The target was a hydrogenase maturation protease from the Terrabacteria group: MSAPRPVRLLVCGNGDRGDDGAALAAVAGLLSGLPPHLLAVLDVRRCEQLDLDDLLELPDAAACVITDAVVGVTPGEVVVIPLTSLPTRDAAAGPVPRSSHVLPIGQLVAIAEVMREHPLEGFFVGIGGRSFGFGRGIGRPVRAALPAFRAAIESALIDAAASVGTRIV

The starting design was an 83-residue minibinder: YKKIDKKKFLKFLDKLEKLIDELSDEGGWDPWLKKVFEKVKKKMMKEMDKSTDEEDKRYLKKMEKLLDLVEDFKENDKKEEER

Modelled complex:
């Protein structure tokens, strides 16, 4: 019997700010359907805006799945990027995913890896947002993509949980 | 066995602050990133207070890596602004 890896899910966003609530909405519909063995190792944390301390608190043995609505991605488009592969800068290939506060998530991860002296294993799972205005609900392109976004988050959680403790020898 | 040189640590803090200020003042660099590095500075000072002699090399290596990251972020911002 392999020991499943602890997984922390960081659910980012503010439900009062339009598409910035997308990750909260996706996770609310996801947790009830997760397999019990994944739920047993899952630690869900909400963060309105991703912060360095959210990453520094992560135990070395745990993987992290970060989920957020982003700018710089077509509204409703779902992206999945390993944390160690997040771009730290805009390049000729296009802009990097940014939170609604325009932070390159890859730069935060790079800083956190140095401070931890240990890699951040896991995935960033994002969805492109259109409108982040206060007092608005989630717009139609993002709402239509919530099932795909939810499926991508679940797949990332399963992959993160399996990546270290996959074999009994 | 090696002690952390407090003078070298203070020079590191001063250099980091100057690099952060340069990025904040001229390039439209996100003030959020400045706040992140201020938090890094605070945490490094706490680690310094607890450091043992065996941990001094790890501290120096961590400081070097942080300066390298700031220089890398600074260079990338400049290239994008220039073309």

The site was a hydrophobic patch on the target's helices, made of L52, L56, L108, A110, I111, V114 and M115, with L103 on an adjoining loop. Around it lay the polar Q107 and the charged D51, D53, R89, D90 and E117. The binder met this surface mainly with its second and third helices. All structures and binding outcomes here were computed, and none was measured.

Round 1 combined V36F, V40Y, K43M and F73L. V36 had rested on the target's L52, L108 and I111, V40 on M115, and F73 on Q107 and I111, while K43 formed a salt bridge with D53 and lay against L56 and M115. Bearing these mutations, the binder was predicted to bind far less strongly than the starting design. It had no reliable pose. Two aromatic rings in place of valines may have held the helix off the patch, though the four changes could not be separated.

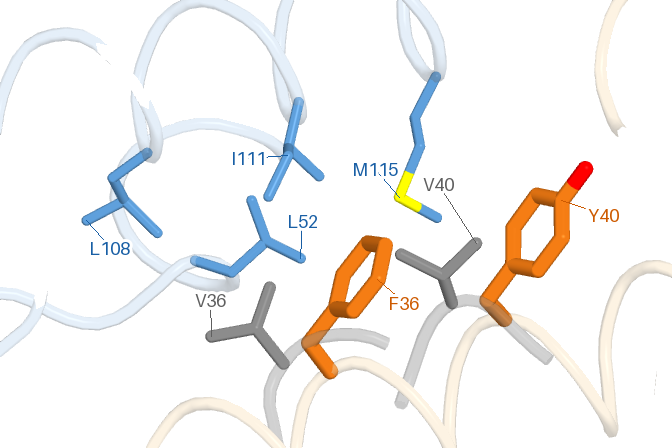
V36F and V40Y by the target's L52, L108, I111 and M115, with old side chains gray, new ones orange and target residues blue. Throughout, dashed lines are the polar contacts of just the one model drawn; the text counts only contacts that most of the models share.

Round 2 tried K43V alone, removing the lysine that reached the target's D53, L56 and M115. For the binder carrying it, predicted association was on par with the starting design, which remained the current lead. The valine kept only M115. The salt bridge was apparently dispensable, perhaps because an exposed ion pair gains little over hydration of its separate charges.

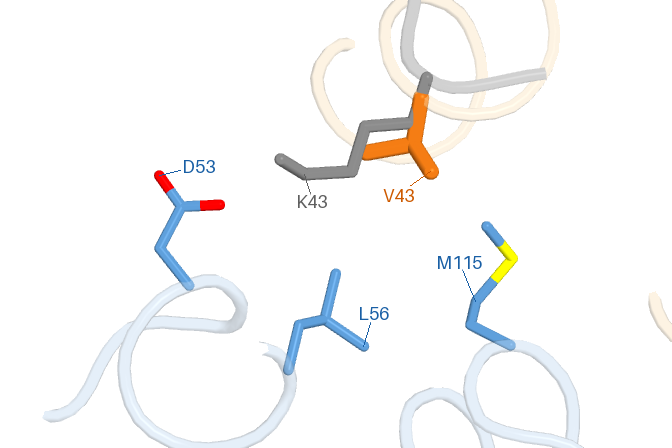
K43V with the target's D53, L56 and M115.

Round 3 brought L33S, K39R, E47Q and L69E. L33 had grazed the target's Q107 and I111, and E47 had grazed M115. K39 paired with D51 and D53, and L69 sat on A110, I111 and V114. As far as predicted binding went, the set was severely detrimental. No convincing complex emerged. My main suspect was L69E, since a carboxylate pressed against hydrocarbon loses water and finds no partner.

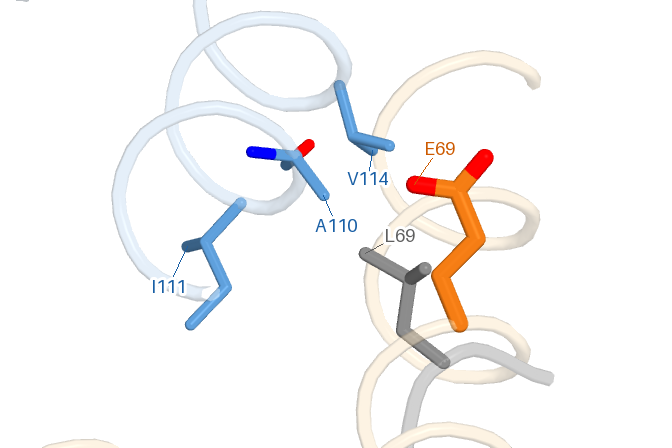
L69E laid onto the earlier pose, by the target's A110, I111 and V114.

Round 4 made F37M, where the phenylalanine had leaned on the target's I111. With it installed, the design was expected to be an equivalent binder, and it was not kept. Methionine held the same contact, while the binder's R58 gained packing on the target's E117 and F73 reached T88. A flexible nonpolar chain seemed to cover I111 about as well as a ring.

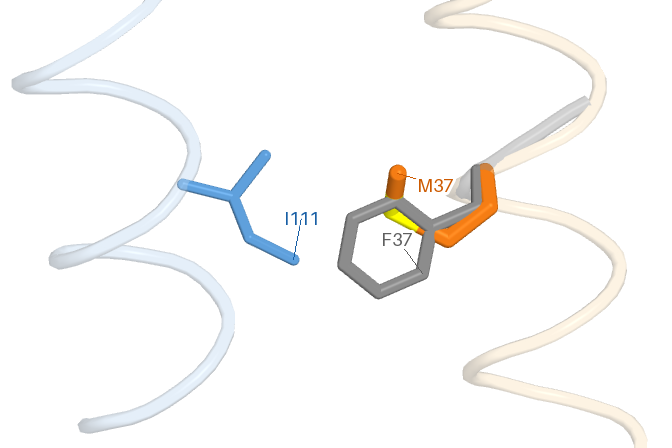
F37M against the target's I111.

Round 5 tested E80D in a binder loop, where the glutamate had lain against the target's D90, like charge beside like charge. The binder was predicted to bind with essentially unchanged strength, and the current lead stayed. Aspartate lost the packing but remained near D90, so any repulsion presumably persisted. The target's T88 picked up a contact from F73 and a backbone hydrogen bond from N76, to no net benefit.

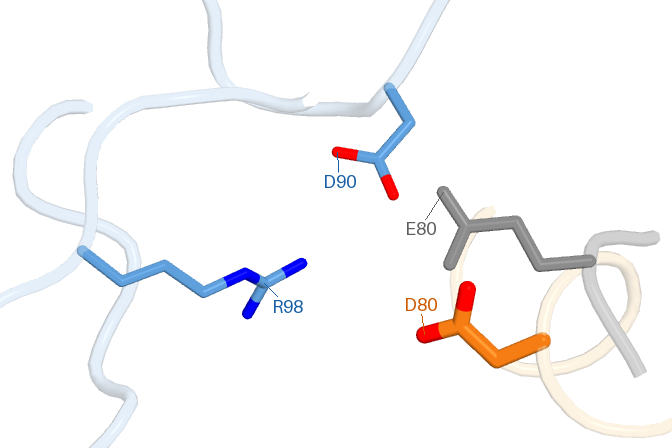
E80D near the target's D90 and R98, with the old binder laid onto the new pose.

Round 6 joined D30L, M44L, K65V and E80D. D30 had skirted the target's H101, V102 and L103, M44 lay on M115, K65 on V114, and E80 beside D90. For this variant, computed association was heavily disfavored relative to the current lead. The model could not place it with confidence. E80D had been neutral alone, which pointed toward the other three without singling one out.

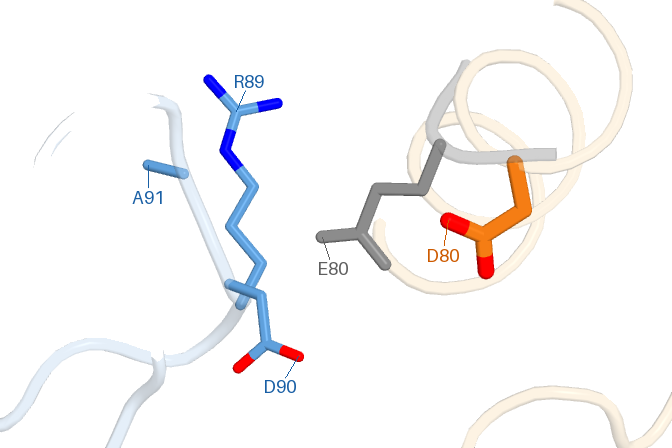
E80D laid onto the earlier pose, near the target's R89, D90 and A91.

Round 7 made F73D, replacing the ring that covered the target's Q107 and I111. As far as binding went, the mutation was predicted to be detrimental. There was no dependable pose to inspect, but aspartate would both withdraw a broad nonpolar surface and put a charge next to I111.

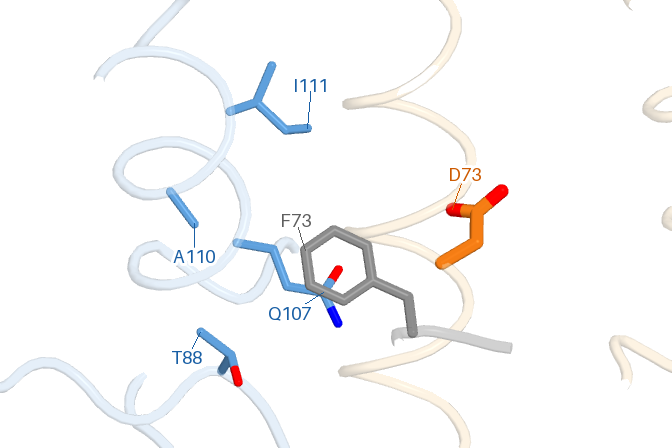
F73D laid onto the earlier pose, by the target's T88, Q107, A110 and I111.

Round 8 tried W29D, at a loop position just before helix 2 that made no steady contact with the target. With W29D installed, the design was predicted to be a superior binder, and it became the current lead. The aspartate made no steady contact either, and the one gain was F73 touching the target's T88, which neutral variants had also shown. The contacts did not explain the result. Aspartate often stabilizes the start of a helix, but that was only a possibility here.

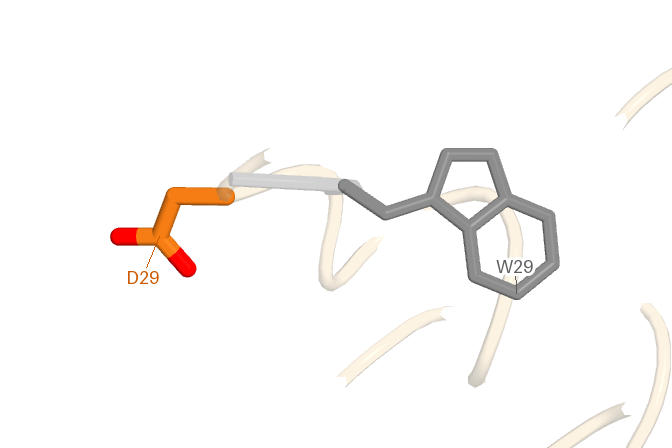
W29D, with the old binder laid onto the new pose and no target residue close enough to draw.

Round 9 made V36Y, where the valine now nestled against the target's L108 and I111. Bearing the tyrosine, the binder was expected to bind much less strongly. No credible pose was found. This isolated position 36 and, consistent with V36F in round 1, suggested that the space there was too tight for an aromatic ring.

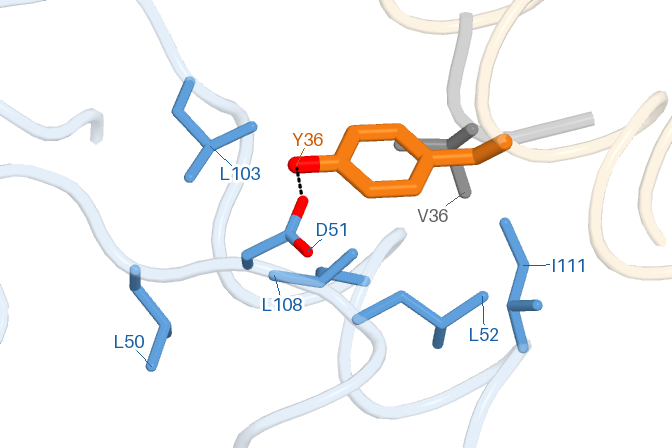
V36Y among the target's L50, D51, L52, L103, L108 and I111.

Round 10 combined K39M, V40A, R58K and L69F. K39 had bridged the target's D51 and D53 and touched L52, V40 lay on M115, R58 paired with E117, and L69 covered I111 and V114. Predicted association for this variant was strongly disfavored relative to the current lead. Its placement was uncertain. Losing the lysine between two aspartates could have been costly, as could crowding the patch with a ring at 69.

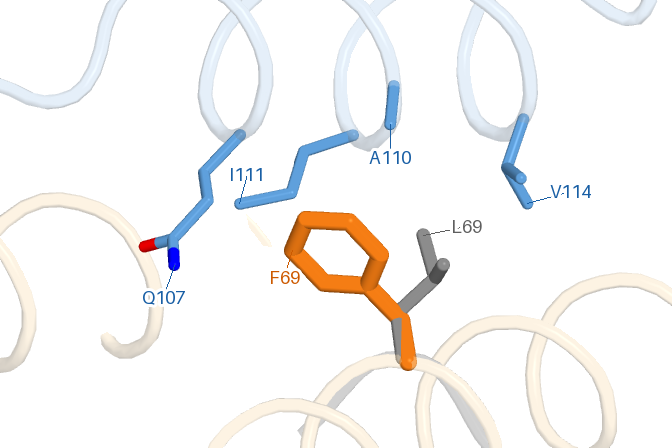
L69F laid onto the earlier pose, by the target's Q107, A110, I111 and V114.

Round 11 brought W32A, K65H, L69M and E80M. W32 had spread over the target's L103, P104 and L108, K65 touched V114, and L69 touched I111 and V114. E80 sat near D90 and paired with R98. For predicted binding the set was neutral, and it was not carried forward. A32 met the target's V102 and L103, H65 kept V114, M69 covered A110, I111 and V114, and M80 lay on D90. The binder's V36 also gained L103, and K62 gained V114. Tryptophan thus seemed unnecessary at 32, and methionine a workable stand-in at 69, although gains and losses may have cancelled.

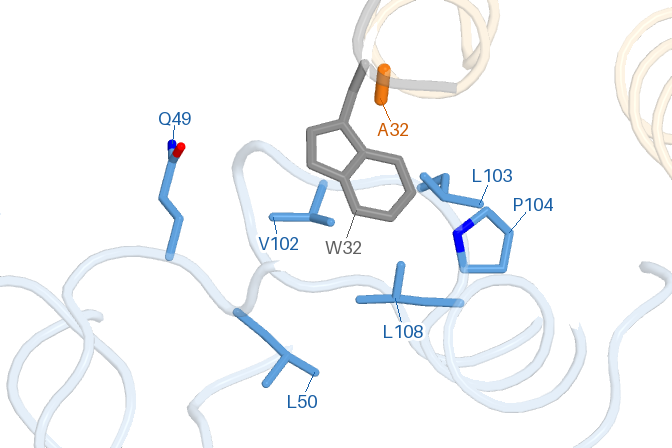
W32A by the target's Q49, L50, V102, L103, P104 and L108.

Round 12 joined W32Y, V40A, M44L and R83Q. W32 had covered the target's L103, P104 and L108, V40 and M44 both pressed on M115, and R83 had no steady partner. With these installed, the design was predicted to be a far superior binder, and all four passed into the current lead. Y32 lay against the target's Q49 and L103 and hydrogen-bonded to the backbone of L50. A40 still touched M115, but L44 only brushed it and K43 no longer packed on it. Meanwhile the binder's L33 settled on L103 and V36 on L52. Tyrosine may have supplied a polar anchor while the smaller residue at 40 let the helix seat better, but no mutation could be credited alone. V40A and M44L had each appeared in a losing set, so their company evidently mattered.

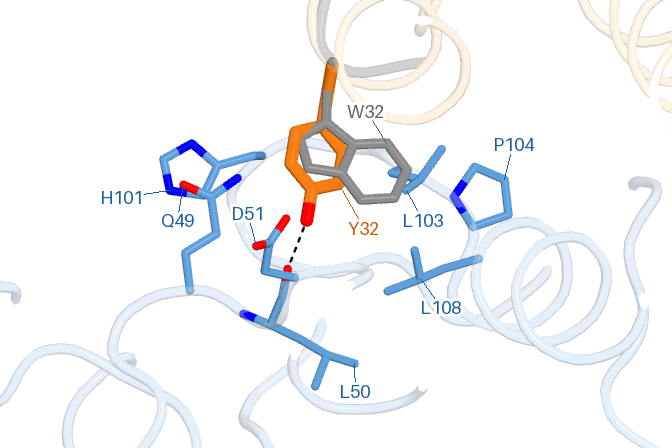
W32Y by the target's Q49, L50, D51, H101, L103, P104 and L108.

Round 13 tried D29L, A40V, L44A and K65E. D29 had been in glancing contact with the target's V102, A40 touched M115, L44 brushed it, and K65 lay on V114. Bearing these mutations, the binder was computed to bind far less strongly than the current lead. V40 and E65 kept their positions' partners, while L29 and A44 had no steady ones. The binder's M63 gained M115, but K39 lost its packing on L52 and D53, and K62 its packing on E117. The valine may have shifted the helix, and another acid was probably unwelcome at a largely acidic rim.

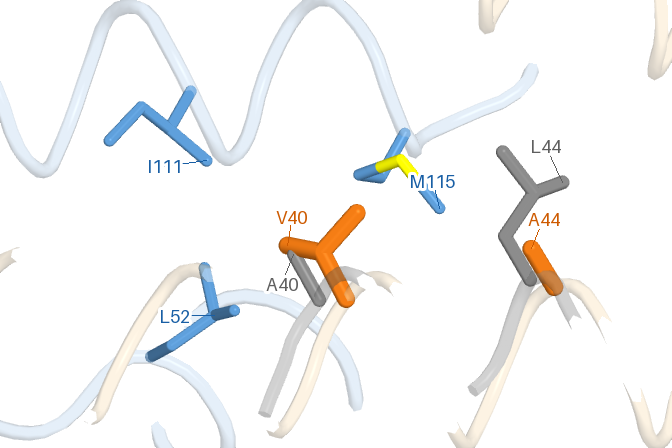
A40V and L44A by the target's L52, I111 and M115.

Round 14 combined A40V, R58K, F73L and E75D. A40 had touched the target's M115, R58 packed and paired with E117, F73 spanned T88, Q107 and I111, and E75 just reached R89. For this variant, association was predicted to be heavily disfavored. V40 kept M115, and L44 now packed there too, but K58 scarcely reached E117, L73 held only Q107, and D75 had no steady contact. The binder's L69 also lost V114, and D72 lost its salt bridge with R89. Helix 3 seemed to have loosened along its length, plausibly because of the shorter side chains at 58 and 73.

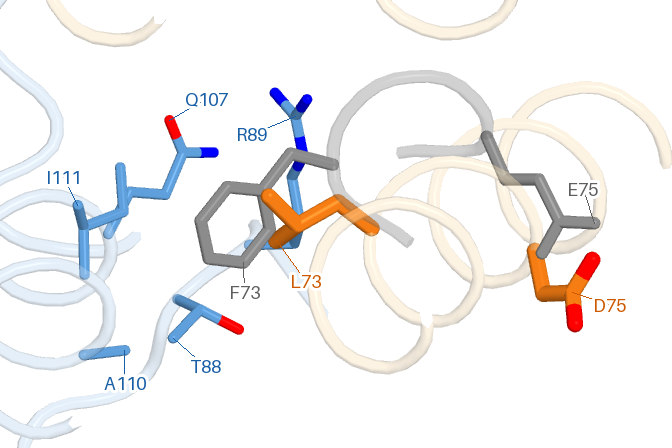
F73L and E75D by the target's T88, R89, Q107, A110 and I111.

Round 15 brought L33I, K41F, F73Y and E80M. L33 had rested on the target's L103 and F73 on T88, Q107 and I111, while K41 and E80 had no steady partners. As far as modelled binding went, the set was very detrimental. I33 traded L103 for Q107 and I111, and Y73 retained only Q107. F41 stayed clear of the target, M80 touched D90, and K39 lost packing on D53. As in round 14, position 73 had left I111, which may have contributed to both losses.

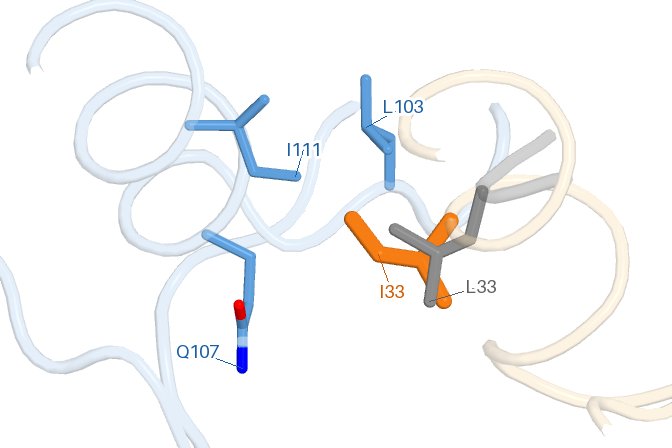
L33I by the target's L103, Q107 and I111.

Round 16 joined F37M, L44E, K62F and L66M. F37 had leaned on the target's I111, L44 brushed M115, and L66 covered V114 and M115. K62 lay along M115 and E117 and hydrogen-bonded to the M115 backbone. With these installed, the design was expected to be a far inferior binder. It yielded no trustworthy pose. F37M had been tolerated earlier, so likelier causes were the charge placed near M115 and the phenylalanine at 62, whose side chain could not donate that hydrogen bond.

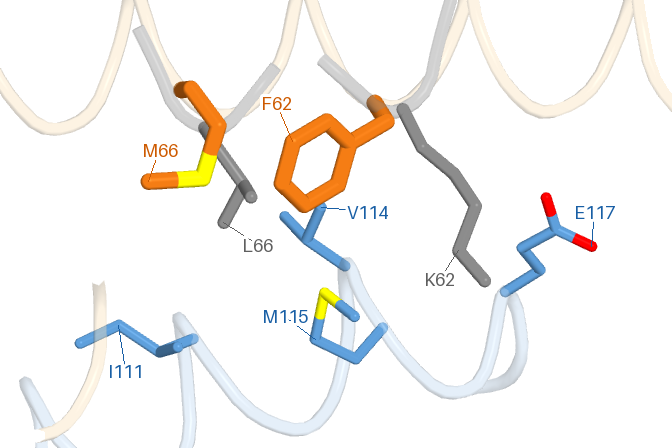
K62F and L66M laid onto the earlier pose, by the target's I111, V114, M115 and E117.

Round 17 made L33F alone, where the leucine had sat on the target's L103. Bearing it, the binder was predicted to bind much less strongly. The ring touched L103, P104 and Q107, while the binder's F73 lost T88. Wider contact did not mean a better fit, and I suspected that the ring disturbed the packing around Q107. Since isoleucine had also appeared in a losing set, leucine's particular shape seemed to matter.

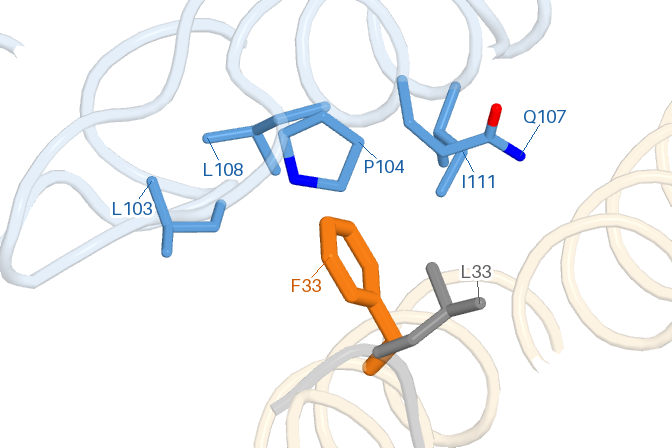
L33F among the target's L103, P104, Q107, L108 and I111.

Round 18 tried D29K, L33I, F37H and N76Q. D29 had grazed the target's V102, L33 sat on L103, F37 on I111, and N76 on R89. For this variant, computed association was strongly disfavored relative to the current lead. Its pose could not be assigned with confidence. It gave up the aspartate from round 8, reshaped position 33 and put a polar ring against I111, and any of these might have hurt.

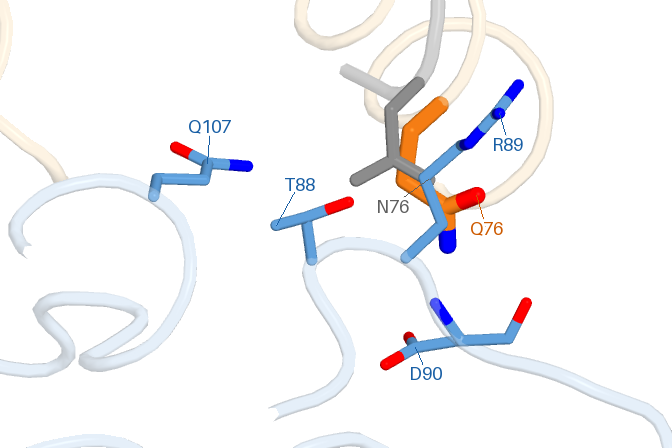
N76Q by the target's T88, R89, D90 and Q107.

The best design overall came from round 12 and carried W29D, W32Y, V40A, M44L and R83Q. Its interface was modelled with confidence, and it was predicted to bind far better than the start.

Its sequence was: YKKIDKKKFLKFLDKLEKLIDELSDEGGDDPYLKKVFEKAKKKLMKEMDKSTDEEDKRYLKKMEKLLDLVEDFKENDKKEEEQ

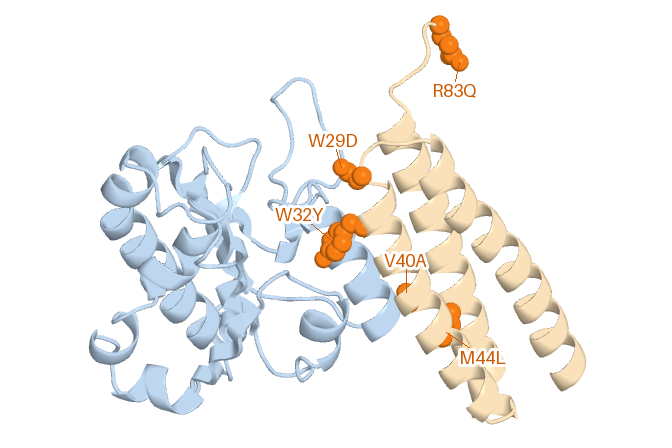
The whole final complex, with the target pale blue, the binder pale orange and side chains that differ from the start as orange spheres.

The predictions favored a binder that covered the target's hydrophobic patch with closely sized nonpolar side chains: L33 on L103, the compact V36 on L52, L108 and I111, F37 on I111, L66 and L69 across V114 and its neighbors, and F73 spanning T88, Q107 and I111. Methionine appeared tolerable at 37 and 69. Y32, bonded to the target's L50 backbone, and A40, facing M115, belonged to the best combination, though neither was tested alone. Aspartate was preferred to tryptophan at 29, outside the interface proper.

At the rim, the favored design matched the target's charges, with K39 at D51 and D53, R58 at E117, K62 at the M115 backbone and D72 at R89. These pairings were not tested singly, and the one that was, from K43, seemed dispensable. The clearest things to avoid were aromatic bulk at 33 or 36 and an acid at 73, with weaker evidence against charge elsewhere on the patch and against leucine or tyrosine in place of F73.